# Refining a minibinder against a LacI family regulator

The target is a LacI family transcriptional regulator from Actinomycetes, possibly a single domain of it. The binding site spans several helices and loops, mixing hydrophobic patches with charged side chains.

Target sequence: MVPANRVGARAPARALAGLGHRRFAALAGPPELLVARDRLAGFRAGPADAGVDLPDAHVVHGGFTRDGGHEAAARLLAARTGATCVFAANDVMAMGAMAALREHGVRLPEDVSPAGFDDIPTLRDLAPGLSTVRLPLEDMGERAARLVLDEVVGEPRTVRVAGEVVLRASTSPPGGTGLR

The binder is a helical protein of 74 residues that meets the site mainly through its first two helices.

Starting binder sequence: PAYMALVYWPEAGDEASYLIGRYSYRLFKSRGVDLDALFDRLLASAEREGDPLAVRTLRAMRAYFRELEEEERQ

Modelled complex:
Amino acid sequence: MVPANRVGARAPARALAGLGHRRFAALAGPPELLVARDRLAGFRAGPADAGVDLPDAHVVHGGFTRDGGHEAAARLLAARTGATCVFAANDVMAMGAMAALREHGVRLPEDVSPAGFDDIPTLRDLAPGLSTVRLPLEDMGERAARLVLDEVVGEPRTVRVAGEVVLRASTSPPGGTGLR
Amino acid sequence: PAYMALVYWPEAGDEASYLIGRYSYRLFKSRGVDLDALFDRLLASAEREGDPLAVRTLRAMRAYFRELEEEERQ
């Protein structure tokens, strides 16, 4: 369900642009992976819908890991983008990014609003809670298994997987200086 | 090919990928699927398609599903 990554990644930017954010940055996954490319395309499309963009200078690639997000966020800080909102390609990268930003004295969400993707169960224990795109992970796993087994009993073969934007305390309207 | 439904997410290798895989595993087990036979067929299909990333991913998933089976025996 490749379109779900692109469509789901588009929605958070619309929501945050609606809160007034105009300077965006992204921590993208490895560029050789389709999931990463699809999510980045969505992260670009969302701000564009609101008449702002996500310039290439504001995109930093990293691994889909906590350490990958941490390292990518440190590089983003050094780029001095002024971004008030940072999209991470997944929640795990976002968690690493939050740690890196805090280590450099960046207040969350006051200075920068980070957001992730997936809505993994671990997020329930974070402070601030991480804004993200909720994916129906259980349904996705079951549907993948059913497709492999070629099960079509009483169900359409094509089912769209839609993500839901979940805004938590990690994001707020812009009021700080962003990533200086 | 049928294997693409199963390998798309695991190439990311993140926590969500493992969760998706675990839910796939539960469905396979609930249906009494012979996982080794299944992965033999999926690997053969990926090899015929000349898809080395899919082959690598399928092997990693097979190993993960074997770990899950071992956990259930404890």

Every structure and binding outcome here comes from prediction, and none has been measured. Each step makes one or more replacements in the best design so far and is judged against that design. Replaced residues always belong to the binder.

## The two main contact helices

Step 1 changes Phe28 to His in the second helix, and predicted affinity decreases. The phenyl ring rests against target Ala145, Val148 and Leu149, whereas histidine misses Val148, and some first-helix contacts also disappear. A polar ring is probably a poor partner for this hydrophobic patch.

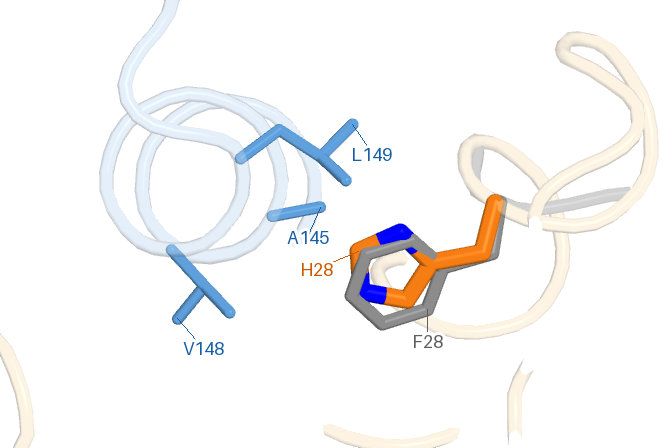
Phe28 to His beside target Ala145, Val148 and Leu149, with the old side chain gray, the new one orange and target residues blue. In every panel, a dashed line is a polar contact in that particular model; a bond that most other predictions lack is treated as absent in the text.

Step 2, Trp9 to Asn in the first helix, leaves predicted affinity about the same. Tryptophan lies against target Asn5 and Met140, while asparagine only grazes target Leu33, and binder Tyr8 loses contacts too. The contacts do not explain why this is tolerated. Trp9 stays.

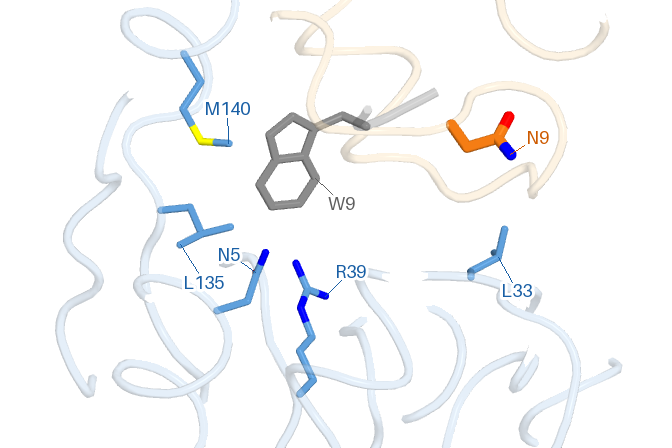
Trp9 to Asn, with target Asn5, Leu33 and Met140.

With Ala16 to His in the second helix, step 3 sharply decreases predicted affinity. Histidine keeps alanine's contact with target Asp118 and adds Leu137, but binder Glu15 and Leu19 lose their hold on the target stretch from Ile120 to Thr122. The larger side chain seems to push its neighbours away from the surface.

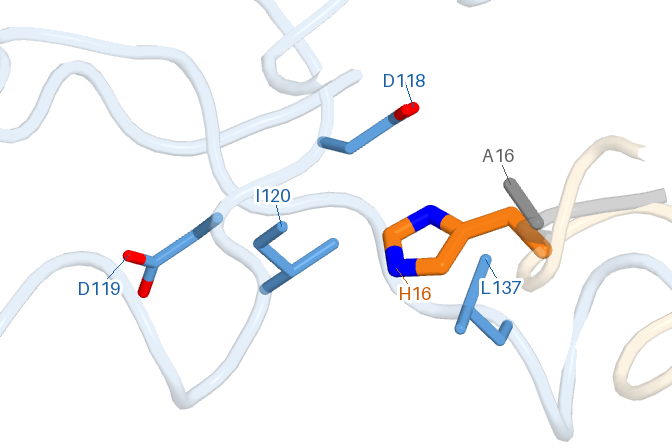
Ala16 to His among target Asp118, Asp119, Ile120 and Leu137.

Step 4 changes Glu11 to Gln in the first helix, and predicted affinity increases. Both side chains touch target Leu33 and hydrogen bond to the backbone of Leu34, but glutamine also reaches Val35. A neutral amide may sit more comfortably than a carboxylate among these nonpolar residues. Gln11 is carried forward.

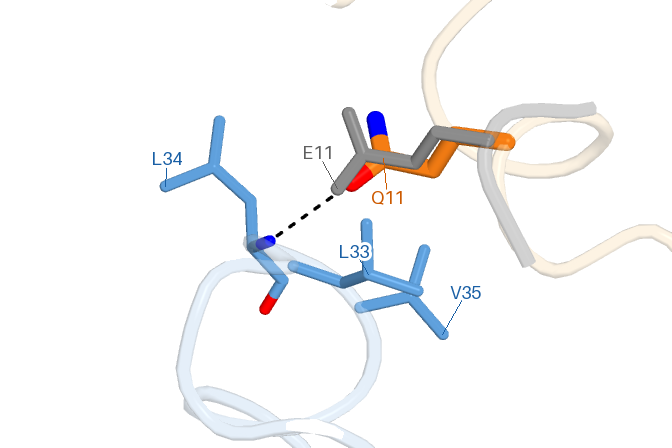
Glu11 to Gln next to target Leu33, Leu34 and Val35.

Predicted affinity holds roughly steady in step 5, Phe28 to Leu. Leucine keeps target Ala145 and Leu149 and gives up Val148, just as histidine does. Their different outcomes suggest that hydrophobic character matters more here than that particular contact. Phe28 stays.

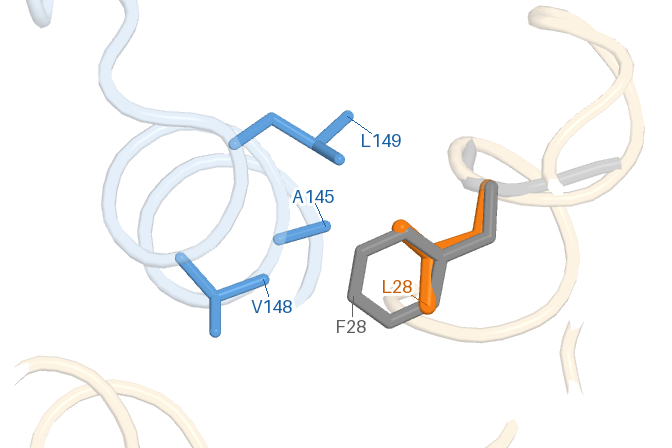
Phe28 to Leu facing target Ala145, Val148 and Leu149.

## The rim and the face of the second helix

Step 6 combines Met4 to Phe, Leu27 to Glu and Leu53 to Asn, and predicted affinity increases. In the first helix, phenylalanine settles against target Leu34, which methionine only brushes. In the second, Glu27 keeps leucine's contact with target Ala145 and Arg146 and adds a salt bridge to that arginine, despite the nearby negative charge of target Glu142.

In the fourth helix, Asn53 trades contact with target Leu33 for a hydrogen bond to the backbone of target Glu32. Binder Tyr8 also gains packing against target Asp38. Any of these could help, so no single replacement earns the credit. All three join Gln11 in the best design so far.

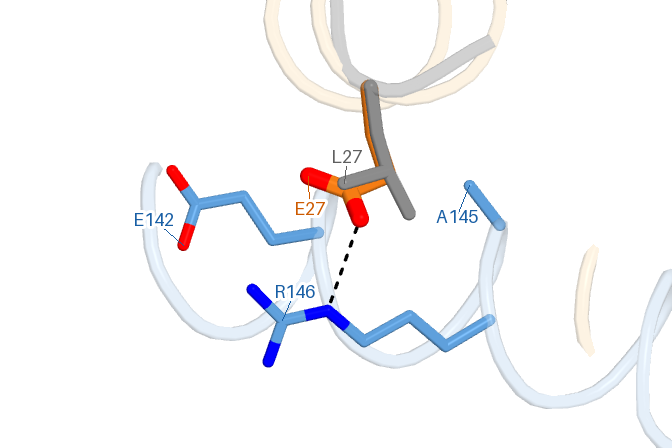
Leu27 to Glu, with target Glu142, Ala145 and Arg146.

In step 7, Ser24 to Ala, Val33 to Ala and Met61 to Leu together decrease predicted affinity. Ala24, in the second helix, lacks the hydroxyl that bonds to the backbone of target Gly141. Ala33, in a loop, scarcely reaches valine's partner, target Leu149. Position 61, in the fourth helix, has no stable target contact either way. The missing bond and the thinner packing are both plausible causes.

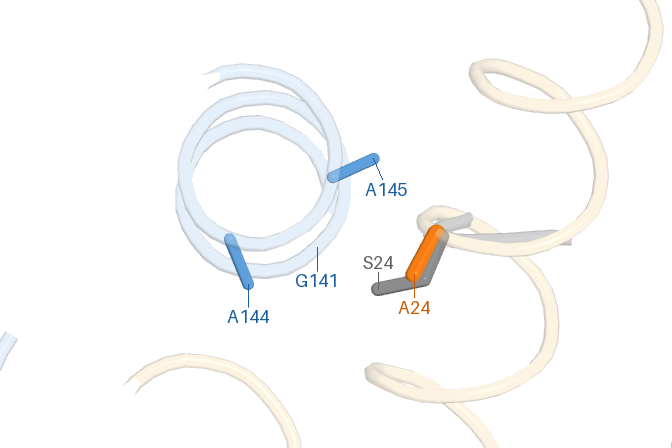
Ser24 to Ala near target Gly141, Ala144 and Ala145.

Step 8 makes Trp9 to His, Arg26 to Glu and Glu27 to Val, and predicted affinity decreases steeply. Tryptophan by now touches target Asn5, Phe117, Leu135 and Met140, while histidine merely skims Val35. The second-helix replacements remove the salt bridges to target Glu138 and Arg146. Since step 2 tolerates losing tryptophan, the charge pairs are reasonable suspects, though their effect is not isolated.

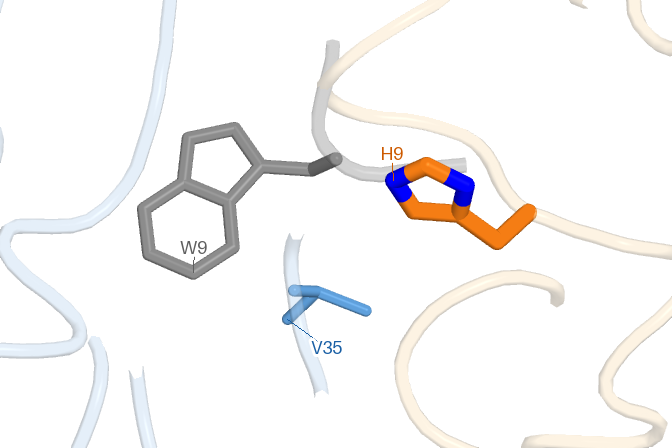
Trp9 to His near target Val35, with the old binder laid onto the new pose.

Predicted affinity also decreases in step 9, which joins Gly13 to Ile, Ser24 to Ala and Glu69 to Asp. Isoleucine gains only a faint contact with target Phe64 and may strain a loop suited to flexible glycine. Position 69, in the fourth helix, has no lasting target partner before or after. Ala24 again forfeits the bond to target Gly141, a recurrence that suggests, without proving, that the serine matters.

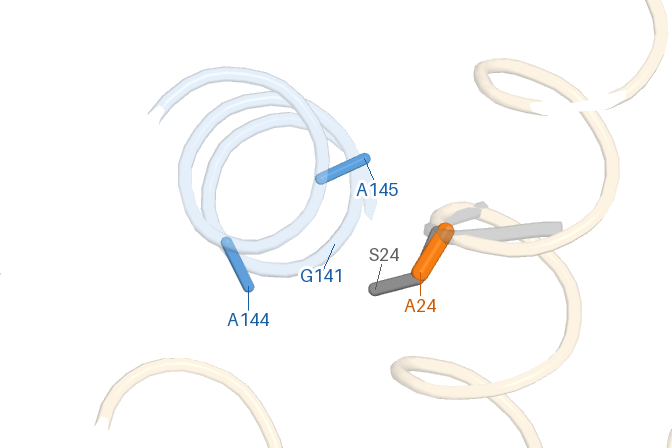
Ser24 to Ala alongside target Gly141, Ala144 and Ala145.

Step 10 brings Glu15 to Ala, Tyr23 to Phe and Phe28 to His into the second helix, with a large decrease in predicted affinity. Ala15 loses the hydrogen bond to target Thr122, while Phe23 retains tyrosine's contacts. His28 bonds to the backbone of target Ala145 but leaves Val148, and binder Gln11 and Asn53 lose their bonds to the target backbone. His28 is already unfavorable alone, and the other replacements may add to its cost.

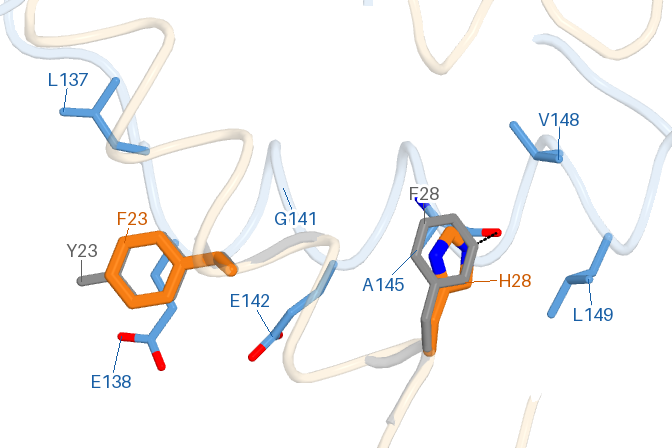
Tyr23 to Phe and Phe28 to His, with target Leu137, Glu138, Gly141, Ala145, Val148 and Leu149.

## Across both helices

Step 11 tries Gln11 to Met, Phe28 to Leu and Arg31 to Met, and predicted affinity decreases greatly. The binder can no longer be placed reliably, so there are no new contacts to interpret. Methionine cannot reproduce glutamine's hydrogen bond to target Leu34, which may outweigh any relief from removing binder Arg31 near the like-charged target Arg146.

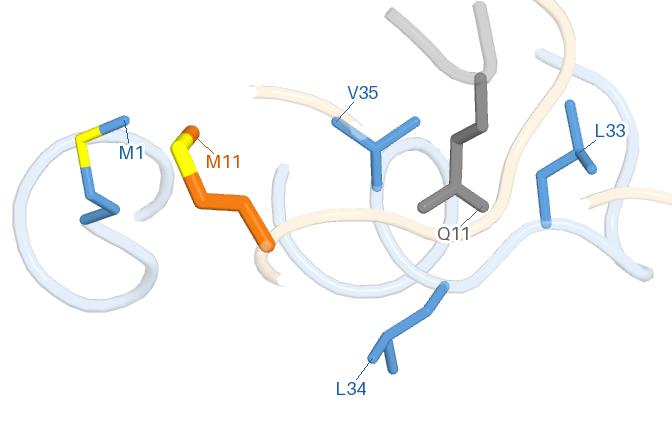
Gln11 to Met near target Leu33, Leu34 and Val35, with the variant laid onto the earlier design's pose.

Tyr8 to Met, Asp14 to Tyr and Tyr23 to His make up step 12, which sharply decreases predicted affinity. In the first helix, Tyr8 nestles among target Val2, Leu34 and Val35 and hydrogen bonds to Asn5 and Asp38; methionine holds none of these. In the binder's loop, Tyr14 loses aspartate's bond to target Asn90, while His23 lets go of target Leu137. The loss at position 8 looks most serious, but the effects cannot be separated.

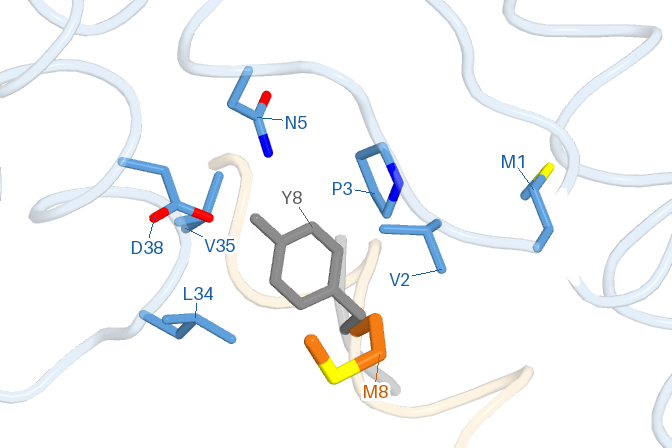
Tyr8 to Met among target Val2, Asn5, Leu34, Val35 and Asp38.

Step 13 changes Gln11 to Glu, Ala12 to Ser and Leu19 to Arg, and predicted affinity again decreases steeply. No dependable bound arrangement emerges. Beforehand, Ala12 touches target Phe64, and Leu19 lies against target Pro121 and Leu137. Putting polar or charged groups into these nonpolar contacts probably compounds the reversal of step 4.

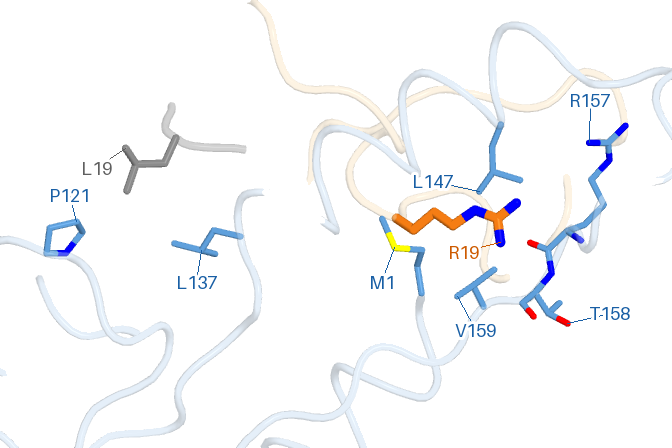
Leu19 to Arg, with target residues including Pro121 and Leu137 and the variant laid onto the earlier design's pose.

## Along the second helix

Step 14, Ala16 to Tyr, produces a large decrease in predicted affinity. Alanine fits against target Asp118, but tyrosine finds no stable partner, and binder Phe4 and Tyr8 lose contacts as the pose shifts. Together with step 3, this suggests that position 16 has too little room for a ring.

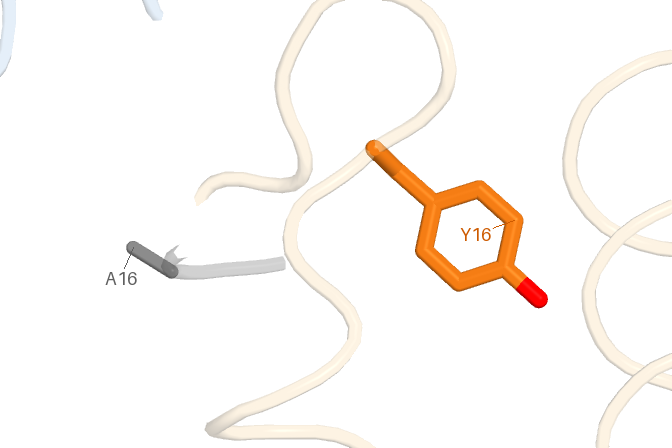
Ala16 to Tyr, with the old binder laid onto the new pose and no target residue close enough to draw.

In step 15, Tyr23 to Asp decreases predicted affinity severely. Tyrosine covers target Leu137, Glu138 and Gly141, whereas with aspartate the binder's placement becomes uncertain. The likely explanation is that a broad packing surface gives way to a short, negative side chain beside the negative target Glu138.

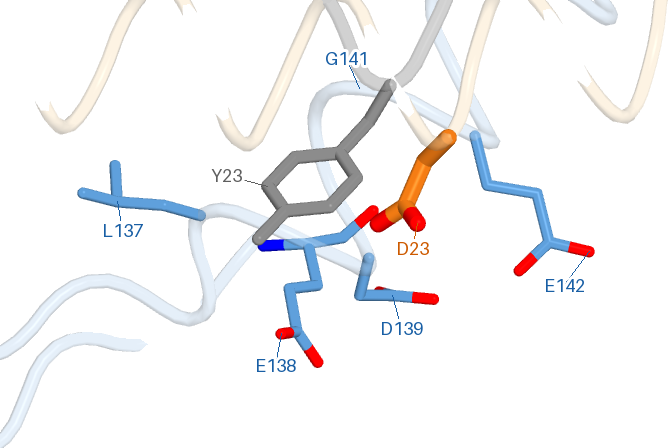
Tyr23 to Asp, with target Leu137, Glu138, Asp139, Gly141 and Glu142.

Step 16 combines Glu15 to Arg, Ala16 to Phe and Phe28 to Tyr, and predicted affinity decreases greatly. Arg15 loses target Ile120 and Thr122, and Phe16 exchanges target Asp118 for glancing contacts. Tyr28 bonds to the backbone of target Ala145 but misses Val148. Crowding at position 16 would fit the earlier steps, although all three replacements may contribute.

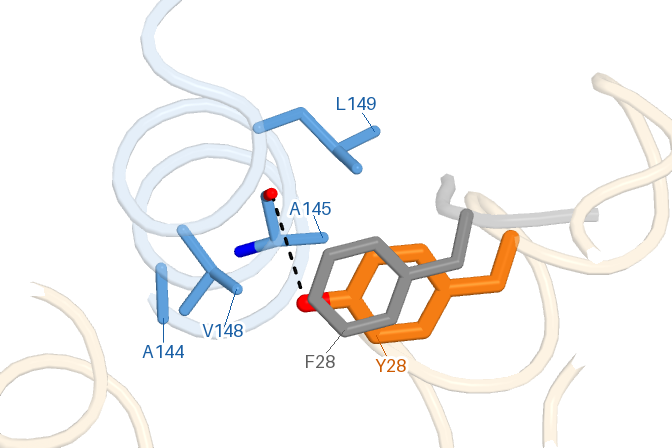
Phe28 to Tyr beside target Ala144, Ala145, Val148 and Leu149.

## The opening turns of the helices

Predicted affinity decreases in step 17, Phe4 to Tyr. The ring no longer rests on target Leu34, and binder Tyr8 and Trp9 shed some contacts. The added hydroxyl may make the ring less suited to this nonpolar spot, unsettling the first helix.

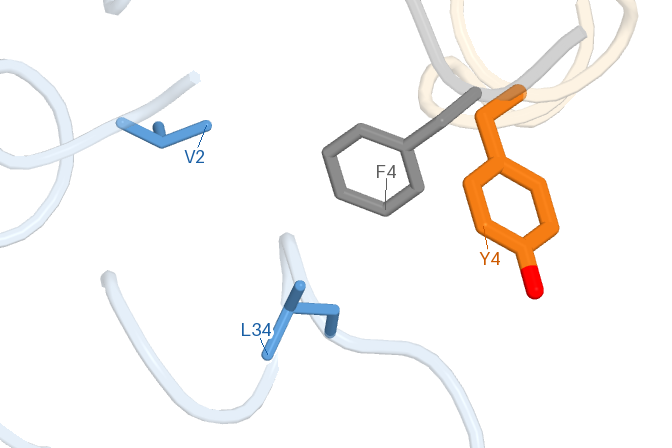
Phe4 to Tyr near target Val2 and Leu34.

Step 18 changes Glu15 to Ile, and predicted affinity is essentially unchanged. Isoleucine keeps target Ile120, loses the hydrogen bond to Thr122 and gains Val92. Hydrophobic contact apparently compensates for the polar bond. Glu15 stays.

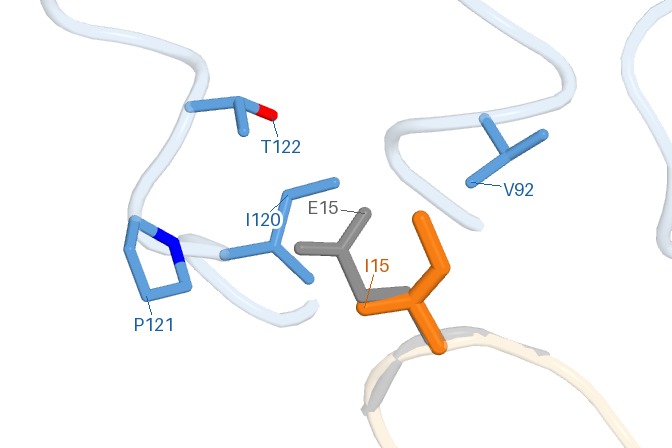
Glu15 to Ile among target Val92, Ile120, Pro121 and Thr122.

## The whole interface

The best design overall carries Met4 to Phe, Glu11 to Gln, Leu27 to Glu and Leu53 to Asn. Its predicted affinity exceeds that of the starting binder, and its interface is modelled with confidence.

Final binder sequence: PAYFALVYWPQAGDEASYLIGRYSYREFKSRGVDLDALFDRLLASAEREGDPNAVRTLRAMRAYFRELEEEERQ

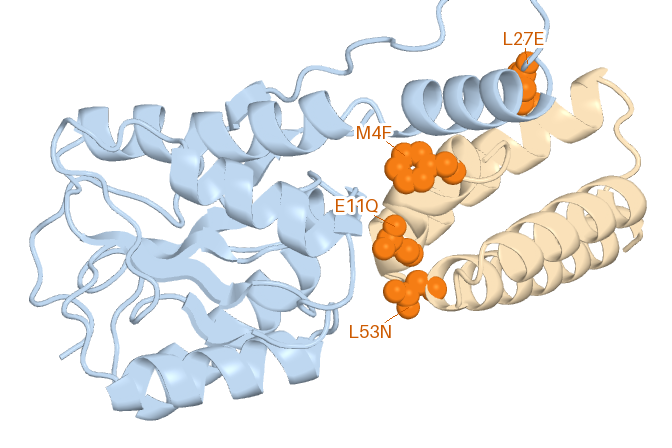
The final complex, with the target pale blue, the binder pale orange and side chains that differ from the start as orange spheres.

In the binder's first helix, the predictions favor a neutral hydrogen-bonding side chain at position 11 and phenylalanine over tyrosine at position 4, both beside target Leu34. Tyr8 supplies extensive packing and hydrogen bonds, though it is never replaced alone.

In the second helix, they favor a small residue at 16, an aromatic ring at 23 and a hydrophobic side chain, phenylalanine or leucine, at 28. Combined replacements give less direct support to nonpolar Leu19, the hydrogen bonds from Ser24 and the fourth helix's Asn53, and the pairing of binder Arg26 and Glu27 with target Glu138 and Arg146. Binder positions 9 and 15 allow some freedom, accepting asparagine and isoleucine respectively.

The choices predicted to weaken binding most clearly are a bulky ring at 16 and aspartate at 23, followed by more polar rings at 4 and 28, where the target offers a hydrophobic surface.